# Designing a minibinder for a bacterial DNA repair methyltransferase

The target is a bacterial methylated-DNA--[protein]-cysteine S-methyltransferase, or possibly one domain of it: MKDADTYLPYYYTWETVFGQFAILWSLFKGLPKVMRVIIPGPNRSTKKIIFSYFPQASANSCTAIDNVVDDIKSFLNGEEVKFSLDILYMEICSAFQQKVLKMERRIPKGSVSTYKRIAGRLNGPGGARAVGNALANNPFPIIIPCHRTIRSDGTIGGYGGGVKMKKALLEMEGVLFDNKGYLCKGRFFY

The starting binder has 65 residues: DDDDRARRLASFVRTLLASYLASGSSSPRALRRMLARIKAVARYLSWDDDDDDDDDDAARRRRRR

The two are predicted to dock like this:
Amino acid sequence: MKDADTYLPYYYTWETVFGQFAILWSLFKGLPKVMRVIIPGPNRSTKKIIFSYFPQASANSCTAIDNVVDDIKSFLNGEEVKFSLDILYMEICSAFQQKVLKMERRIPKGSVSTYKRIAGRLNGPGGARAVGNALANNPFPIIIPCHRTIRSDGTIGGYGGGVKMKKALLEMEGVLFDNKGYLCKGRFFY
Amino acid sequence: DDDDRARRLASFVRTLLASYLASGSSSPRALRRMLARIKAVARYLSWDDDDDDDDDDAARRRRRR
Repeated sequence: MKDADTYLPYYYTWETVFGQFAILWSLFKGLPKVMRVIIPGPNRSTKKIIFSYFPQASANSCTAIDNVVDDIKSFLNGEEVKFSLDILYMEICSAFQQKVLKMERRIPKGSVSTYKRIAGRLNGPGGARAVGNALANNPFPIIIPCHRTIRSDGTIGGYGGGVKMKKALLEMEGVLFDNKGYLCKGRFFY
Repeated sequence: DDDDRARRLASFVRTLLASYLASGSSSPRALRRMLARIKAVARYLSWDDDDDDDDDDAARRRRRR
């Protein structure tokens, strides 16, 4: 008899220039899987968010999680990083969200897409609004770079870490917005 | 506070510079990319400007002294 419905959740936190990040992770058949990346945002406590998802989570890490954390640190320093999806527990996402996240992952550094362009490629129900909701609820920011999707009118759109963080991430990647908030430098992908 | 923002920016700059020097890359293009990253982060850390033109007037008055 296996207790497949119970996972022992772990978290690991670290400081970045944007504030405190966390990874929520667990072992699935002995293999570590990332269940969420938590990014800081306005008026948000990373620890409160951790325990809102898993009240009984305990601090822990392992080599595979340390490597993901190091890759995120490198990404935040502006380096080109290729994240594997194998470490992600994608099963927490609906089938539609998984399709959206896999398309988002392909958008390269220095490029952006739009919710409308992604929706057009998927031909799924709900159009650009459904894509926007899927990206707003992305459990794996940074690893799946949802900051690289903006509105079709050239305005930046929302982000889980706030618009200031989204803009900073994009500017570090060479994507620029003018003083009225419209995209003025950057390639469109898709 | 301002001191905390300065410390975080300084730490970020030190990290980027160390990485740049360790890579052995000294090309002008790599240096420009590093500077652009520093600028983006500096804006993130410093700017919560509620900018109306009134702040410009105050700054101009100080400069005249």

On the target, the site includes a loop from Thr16 to Gly19, the stretch from Leu76 to Glu79, and a helix bearing Lys164, Met165, Ala168, Glu171 and Met172. The binder meets it with two helices and a loop. All structures and effects on binding here are computed, not measured, and may be mistaken.

Mutations are always in the binder. Each variant is made from and compared with the current lead, initially the starting design.

1. Q: Binder Leu16 rests on target Asn77, Arg37 hydrogen-bonds to the target's Gly78 backbone, and Ser19 and Leu45 graze target Glu79 and Val17. What does L16I/S19K/R37Y/L45V do?

A: It is expected to hurt badly. Lys19 gains a salt bridge to target Glu79, and Tyr37 keeps the backbone bond while adding one to target Lys109. Binder Asp48 loses its salt bridge, but the contacts do not explain so large a drop.

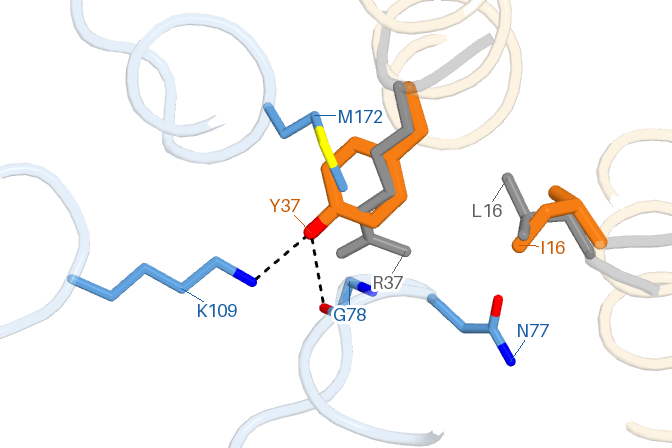
R37Y and L16I near target Asn77, Gly78, Lys109 and Met172, with old side chains gray, new ones orange and target residues blue. Each close-up shows one of several predicted models, with close polar atoms joined by dashes; the text goes by what most predictions agree on, which may be fewer bonds.

2. Q: Thr15, in the binder's first helix, only brushes target Asn77. How does T15Y fare?

A: This mutation is expected to hurt. Tyr15 lies against target Asn77 and hydrogen-bonds to Glu79, while the binder's Asp48 bridge disappears. Accommodating the bulky ring may cost more than its contacts return.

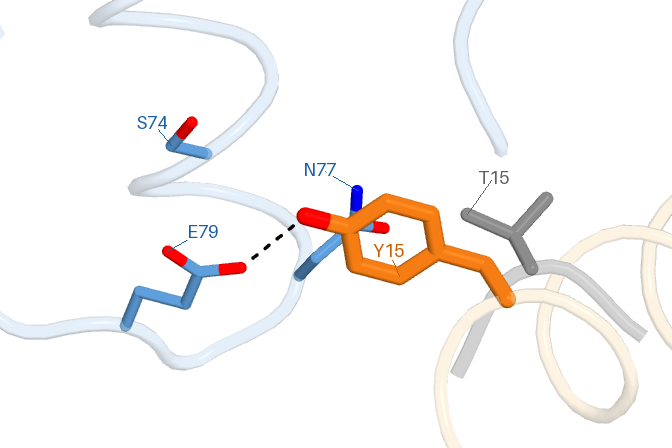
T15Y beside target Ser74, Asn77 and Glu79.

3. Q: In the binder's second helix, Arg37 touches target Gly78 and Met172, Ala40 target Glu171 and Met172, Val41 target Val17, and Tyr44 target Phe18 and the neighboring helix. What follows from R37Y/A40N/V41E/Y44E?

A: The set is expected to hurt greatly, and no reliable binding arrangement emerges. Placing carboxylates against a largely nonpolar surface is a plausible cause, although no mutation is tested separately.

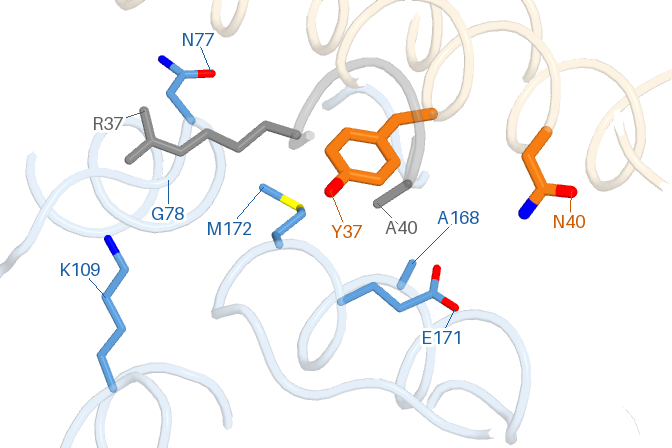
R37Y and A40N overlaid on the earlier pose, near target Gly78, Lys109, Glu171 and Met172.

4. Q: Binder Ser19, in the first helix, scarcely reaches target Glu79. What is the effect of S19R?

A: Little change is expected. Arg19 forms a salt bridge with target Glu79 and a hydrogen bond to the Asn77 backbone, while binder Asp48 loses its bridge. Surface charge pairs compete with water, which may limit the gain.

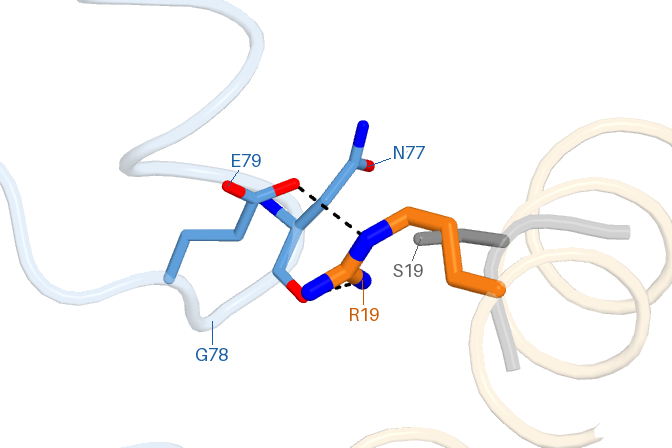
S19R with target Asn77, Gly78 and Glu79.

5. Q: Binder Arg8, Phe12 and, faintly, Leu45 contact target Val17, while Tyr44 hydrogen-bonds to the target's Phe18 backbone. What happens with R8K/F12M/Y44F/L45I?

A: Together they are expected to hurt severely, leaving the binder's placement uncertain. Each swap is fairly conservative, but several at once may loosen the fit around this target loop.

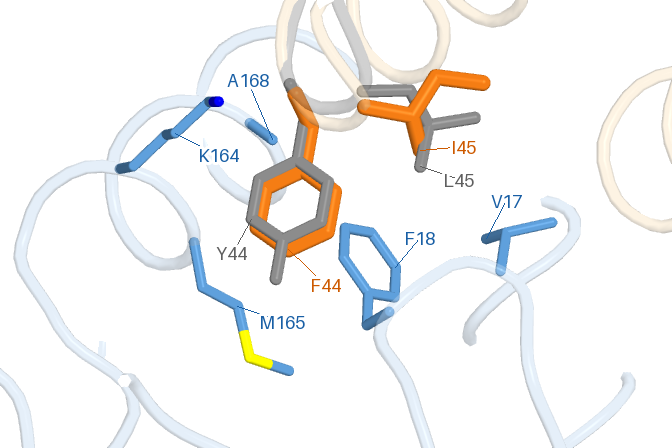
Y44F and L45I near target Val17, Phe18, Lys164, Met165 and Ala168.

6. Q: Asp48, in the binder's loop, forms a salt bridge with target Lys164. Does D48E matter?

A: It is expected to make no real difference. Glu48 holds no lasting contact with the target, which suggests that the original bridge contributes little.

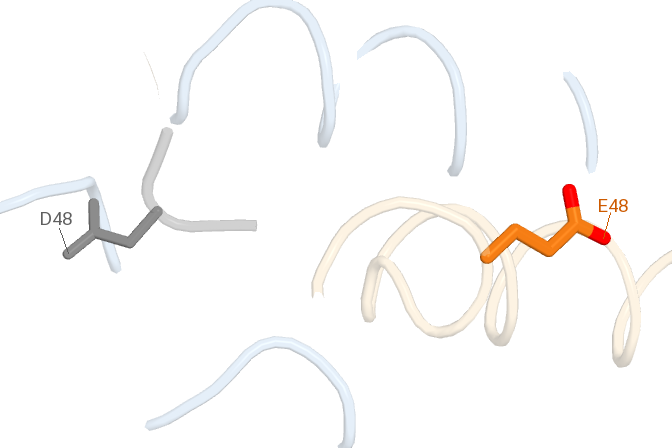
D48E, with the old binder overlaid on the new pose and no target residue close enough to draw.

7. Q: Binder Phe12 touches target Val17, Ala40 and Arg43 meet target Glu171, the latter through a salt bridge, and Tyr44 sits against target Phe18. How does F12Q/A40L/R43Q/Y44F compare?

A: This combination is expected to hurt a great deal, and it yields no dependable model of the complex. Lost aromatic packing at position 12, crowding at 40 or the missing charge at 43 could each contribute.

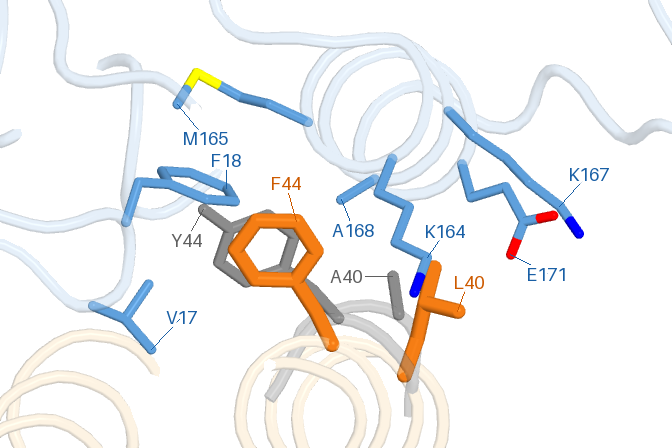
Y44F and A40L near target Phe18, Lys164, Ala168 and Glu171.

8. Q: Binder Ser19 lies at the edge of contact with target Glu79. What does S19Q bring?

A: Predicted binding stays about level. Gln19 touches and hydrogen-bonds to target Glu79, and the binder's Asp48 bridge is lost. As with arginine, an extra polar contact here seems to be worth little.

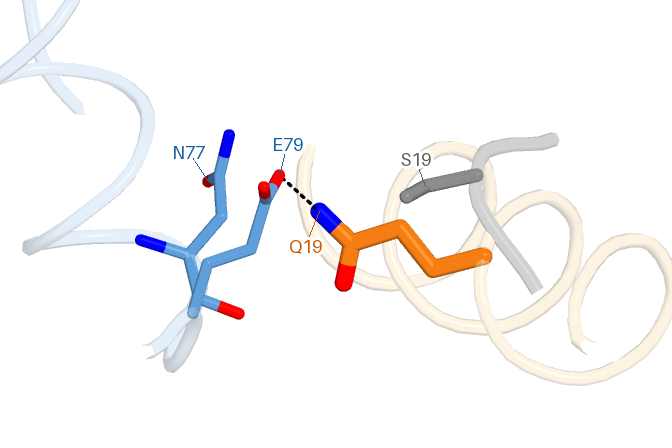
S19Q beside target Asn77 and Glu79.

9. Q: Binder Tyr44 nestles among target Phe18, Lys164, Met165 and Ala168, with a hydrogen bond to the Phe18 backbone. What comes of Y44W?

A: This mutation alone is expected to hurt badly. The binder can no longer be placed with confidence, probably because tryptophan's double ring is too large or awkwardly shaped for the space.

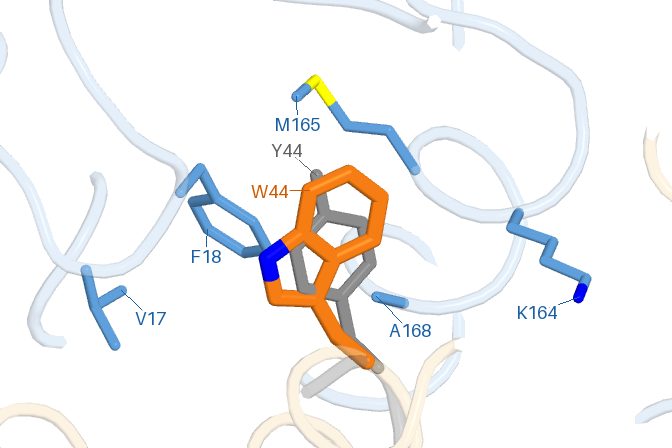
Y44W among target Val17, Phe18, Lys164, Met165 and Ala168.

10. Q: Binder Phe12 and Leu45 border target Val17, Leu16 rests on target Asn77, and Arg37 bonds to the target's Gly78 backbone. What about F12M/L16K/R37M/L45M?

A: These mutations are expected to hurt considerably. Met12 and Met45 both contact target Val17, Lys16 bonds to the target's Asn77 backbone, and Met37 lies against target Asn77, Gly78 and Met172 without arginine's hydrogen bond. The contacts offer no clear explanation, though ordering flexible methionines may carry a cost.

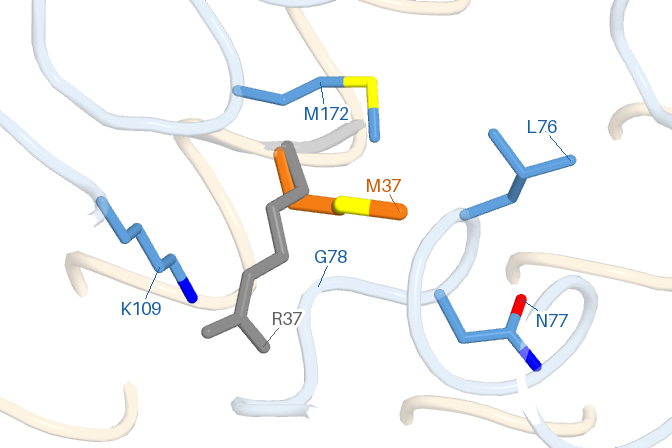
R37M near target Leu76, Asn77, Gly78, Lys109 and Met172.

11. Q: Binder Arg8 and Tyr44 bond to the target backbone at Val17 and Phe18, Leu16 meets target Asn77, and Ala40 meets target Glu171 and Met172. What does R8K/L16R/A40I/Y44N do?

A: It is expected to hurt greatly, with no trustworthy pose to inspect. Small, polar asparagine is unlikely to replace the packing of a ring, though the other mutations may share the blame.

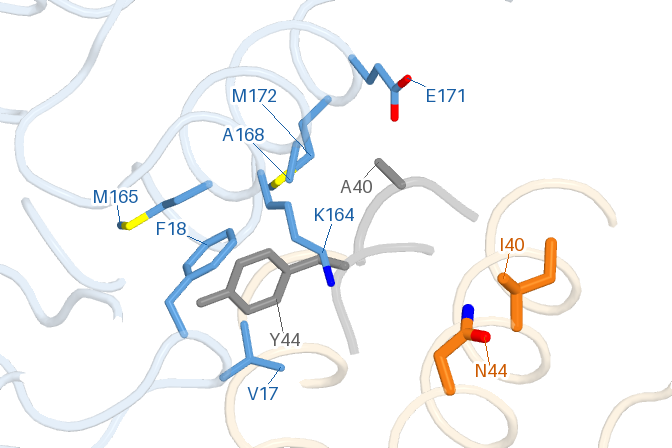
Y44N and A40I overlaid on the earlier pose, near target Phe18, Ala168, Glu171 and Met172.

12. Q: Leu16, in the binder's first helix, leans on target Asn77. How does L16Q turn out?

A: It is expected to help, and this variant becomes the current lead. Gln16 hydrogen-bonds to the target's Asn77 backbone, so an amide probably suits this polar spot better than a hydrocarbon. The gain comes even though binder Arg37 lets go of target Gly78 and binder Asp48 loses its bridge.

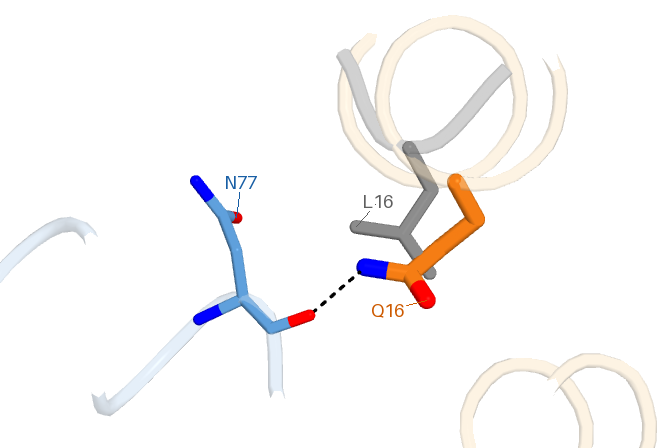
L16Q beside target Asn77.

13. Q: In the current lead, Asp3 and Ala10 make no steady target contact, Thr15 rests on target Asn77, and Tyr44 bonds to the target's Phe18 backbone. What is the result of D3E/A10S/T15V/Y44F?

A: The set is expected to be roughly neutral and is not kept. Glu3 and Ser10 stay out of the interface, Val15 still touches target Asn77, and Phe44 retains the ring's packing without the hydrogen bond. The hydroxyl therefore looks dispensable, at least in this background.

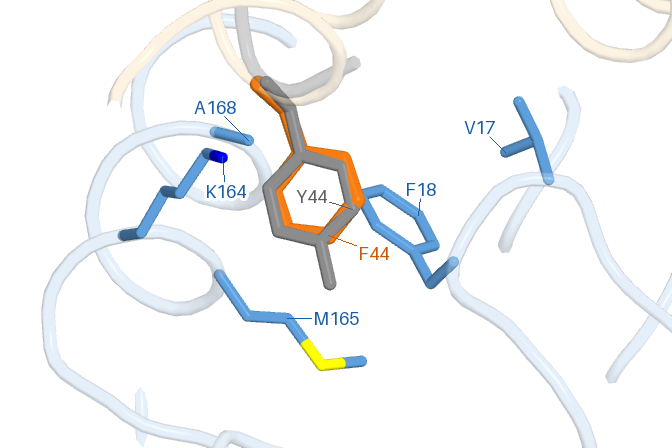
Y44F among target Val17, Phe18, Lys164, Met165 and Ala168.

14. Q: Binder Phe12 now touches target Val17 and Met172, Arg37 touches target Met172, Tyr44 adjoins target Phe18, and Leu45 grazes target Val17. What happens with F12A/R37L/Y44D/L45K?

A: The changes are expected to hurt severely, and the modelling settles on no convincing complex. Removing both aromatic rings likely strips away much of the nonpolar packing, and burying aspartate would add a further penalty.

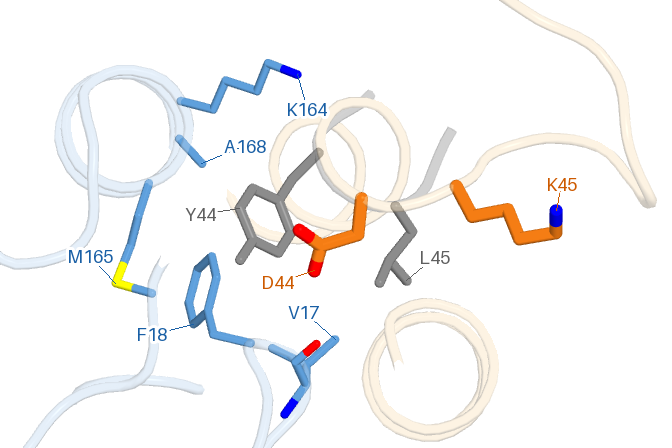
Y44D and L45K overlaid on the earlier pose, near target Val17, Phe18, Lys164, Met165 and Ala168.

15. Q: Binder Arg8, Gln16 and Tyr44 bond to the target backbone at Val17, Asn77 and Phe18, and Ala40 touches target Glu171. How does R8I/Q16L/A40L/Y44M fare?

A: It is expected to hurt a great deal, and its pose is unresolved. None of the new side chains can donate those hydrogen bonds, and added hydrophobicity apparently fails to compensate.

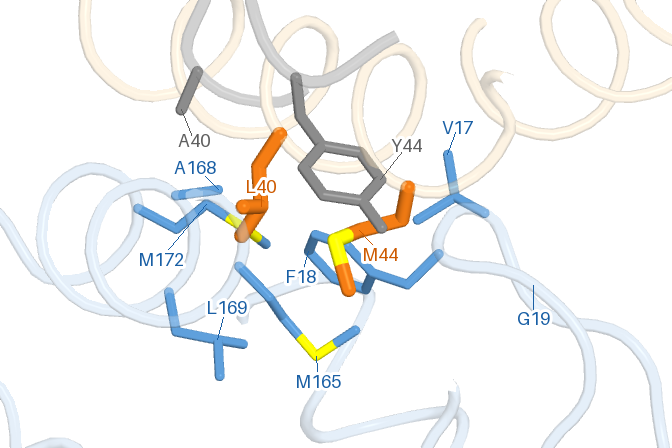
Y44M and A40L overlaid on the earlier pose, near target Val17, Phe18, Met165, Ala168 and Met172.

16. Q: Binder Ala36, in the second helix, and Asp49, in the loop, lack steady target contacts, while Val41 touches target Val17 and Tyr44 adjoins target Phe18. What does A36R/V41I/Y44F/D49E do?

A: This set is expected to help, and it is carried into the current lead. Arg36 hydrogen-bonds to the target backbone at Glu171 and Met172 and touches Gly174. Ile41 spans target Val17, Phe18 and Met172, Phe44 keeps the ring's packing, and Glu49 stays free. Binder Arg37 also gains a bond to the target's Asn77 backbone. Arg36 and Ile41 are plausible contributors, but neither is tested alone.

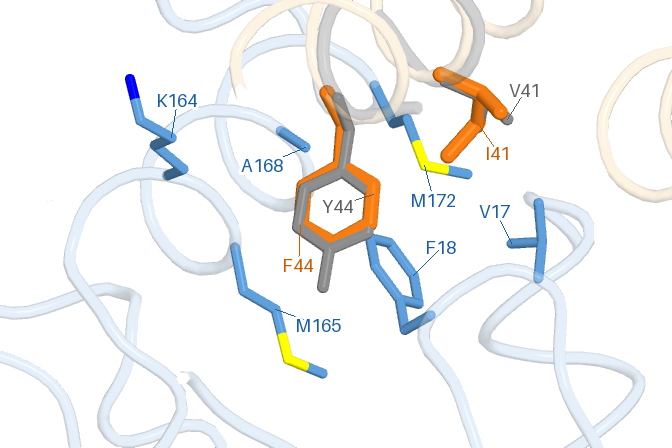
Y44F and V41I near target Val17, Phe18, Lys164, Met165, Ala168 and Met172.

17. Q: Ser11, in the binder's first helix, has no stable contact with the target. What is the effect of S11E?

A: No appreciable change is expected, so the current lead stands. Glu11 also finds no partner on the target, which probably explains the result.

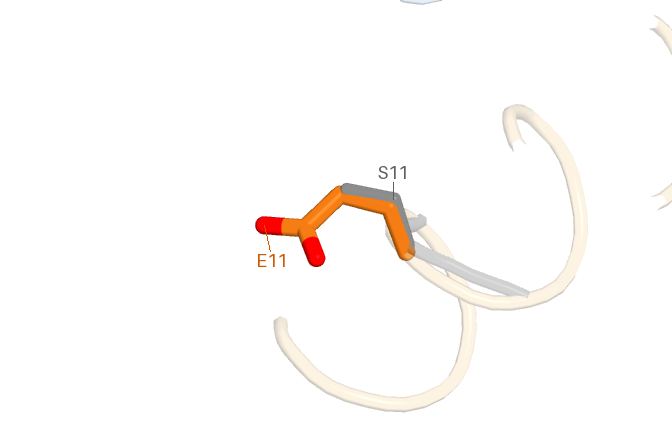
S11E, with no target residue close enough to draw.

The best design overall comes from variant 16 and carries L16Q/A36R/V41I/Y44F/D49E. It is predicted to bind better than the start, with a confidently modelled interface: DDDDRARRLASFVRTQLASYLASGSSSPRALRRMLRRIKAIARFLSWDEDDDDDDDDAARRRRRR

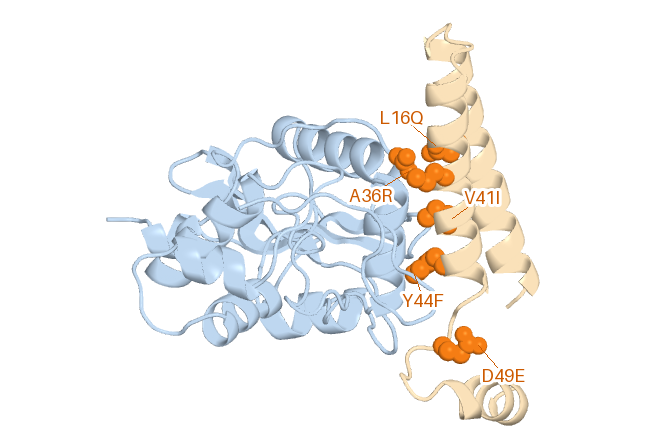
The final complex, with the target pale blue, the binder pale orange and side chains that differ from the start as orange spheres.

The predictions favor a binder that covers the target's nonpolar patch with closely fitting side chains. Binder Phe12 and Ile41 cover target Val17 and Met172, while a single aromatic ring at position 44, phenylalanine or tyrosine, fits among target Phe18, Lys164, Met165 and Ala168. Small Ala40 sits against the target helix. Every variant that enlarges it is predicted to fare much worse, though always alongside other mutations.

Around this core, the favored design uses long polar side chains to reach the target's backbone: Arg8 to target Val17, Gln16 and Arg37 to target Asn77, and Arg36 to target Glu171 and Met172. Binder Arg43 adds a salt bridge to target Glu171.

The predictions argue against tryptophan at binder position 44 and tyrosine at 15 and, less directly, against acidic or small polar residues in the core. They show little reward for polar contacts from positions 19 and 48, and they generally disfavor replacing several interface residues at once, even when new contacts appear.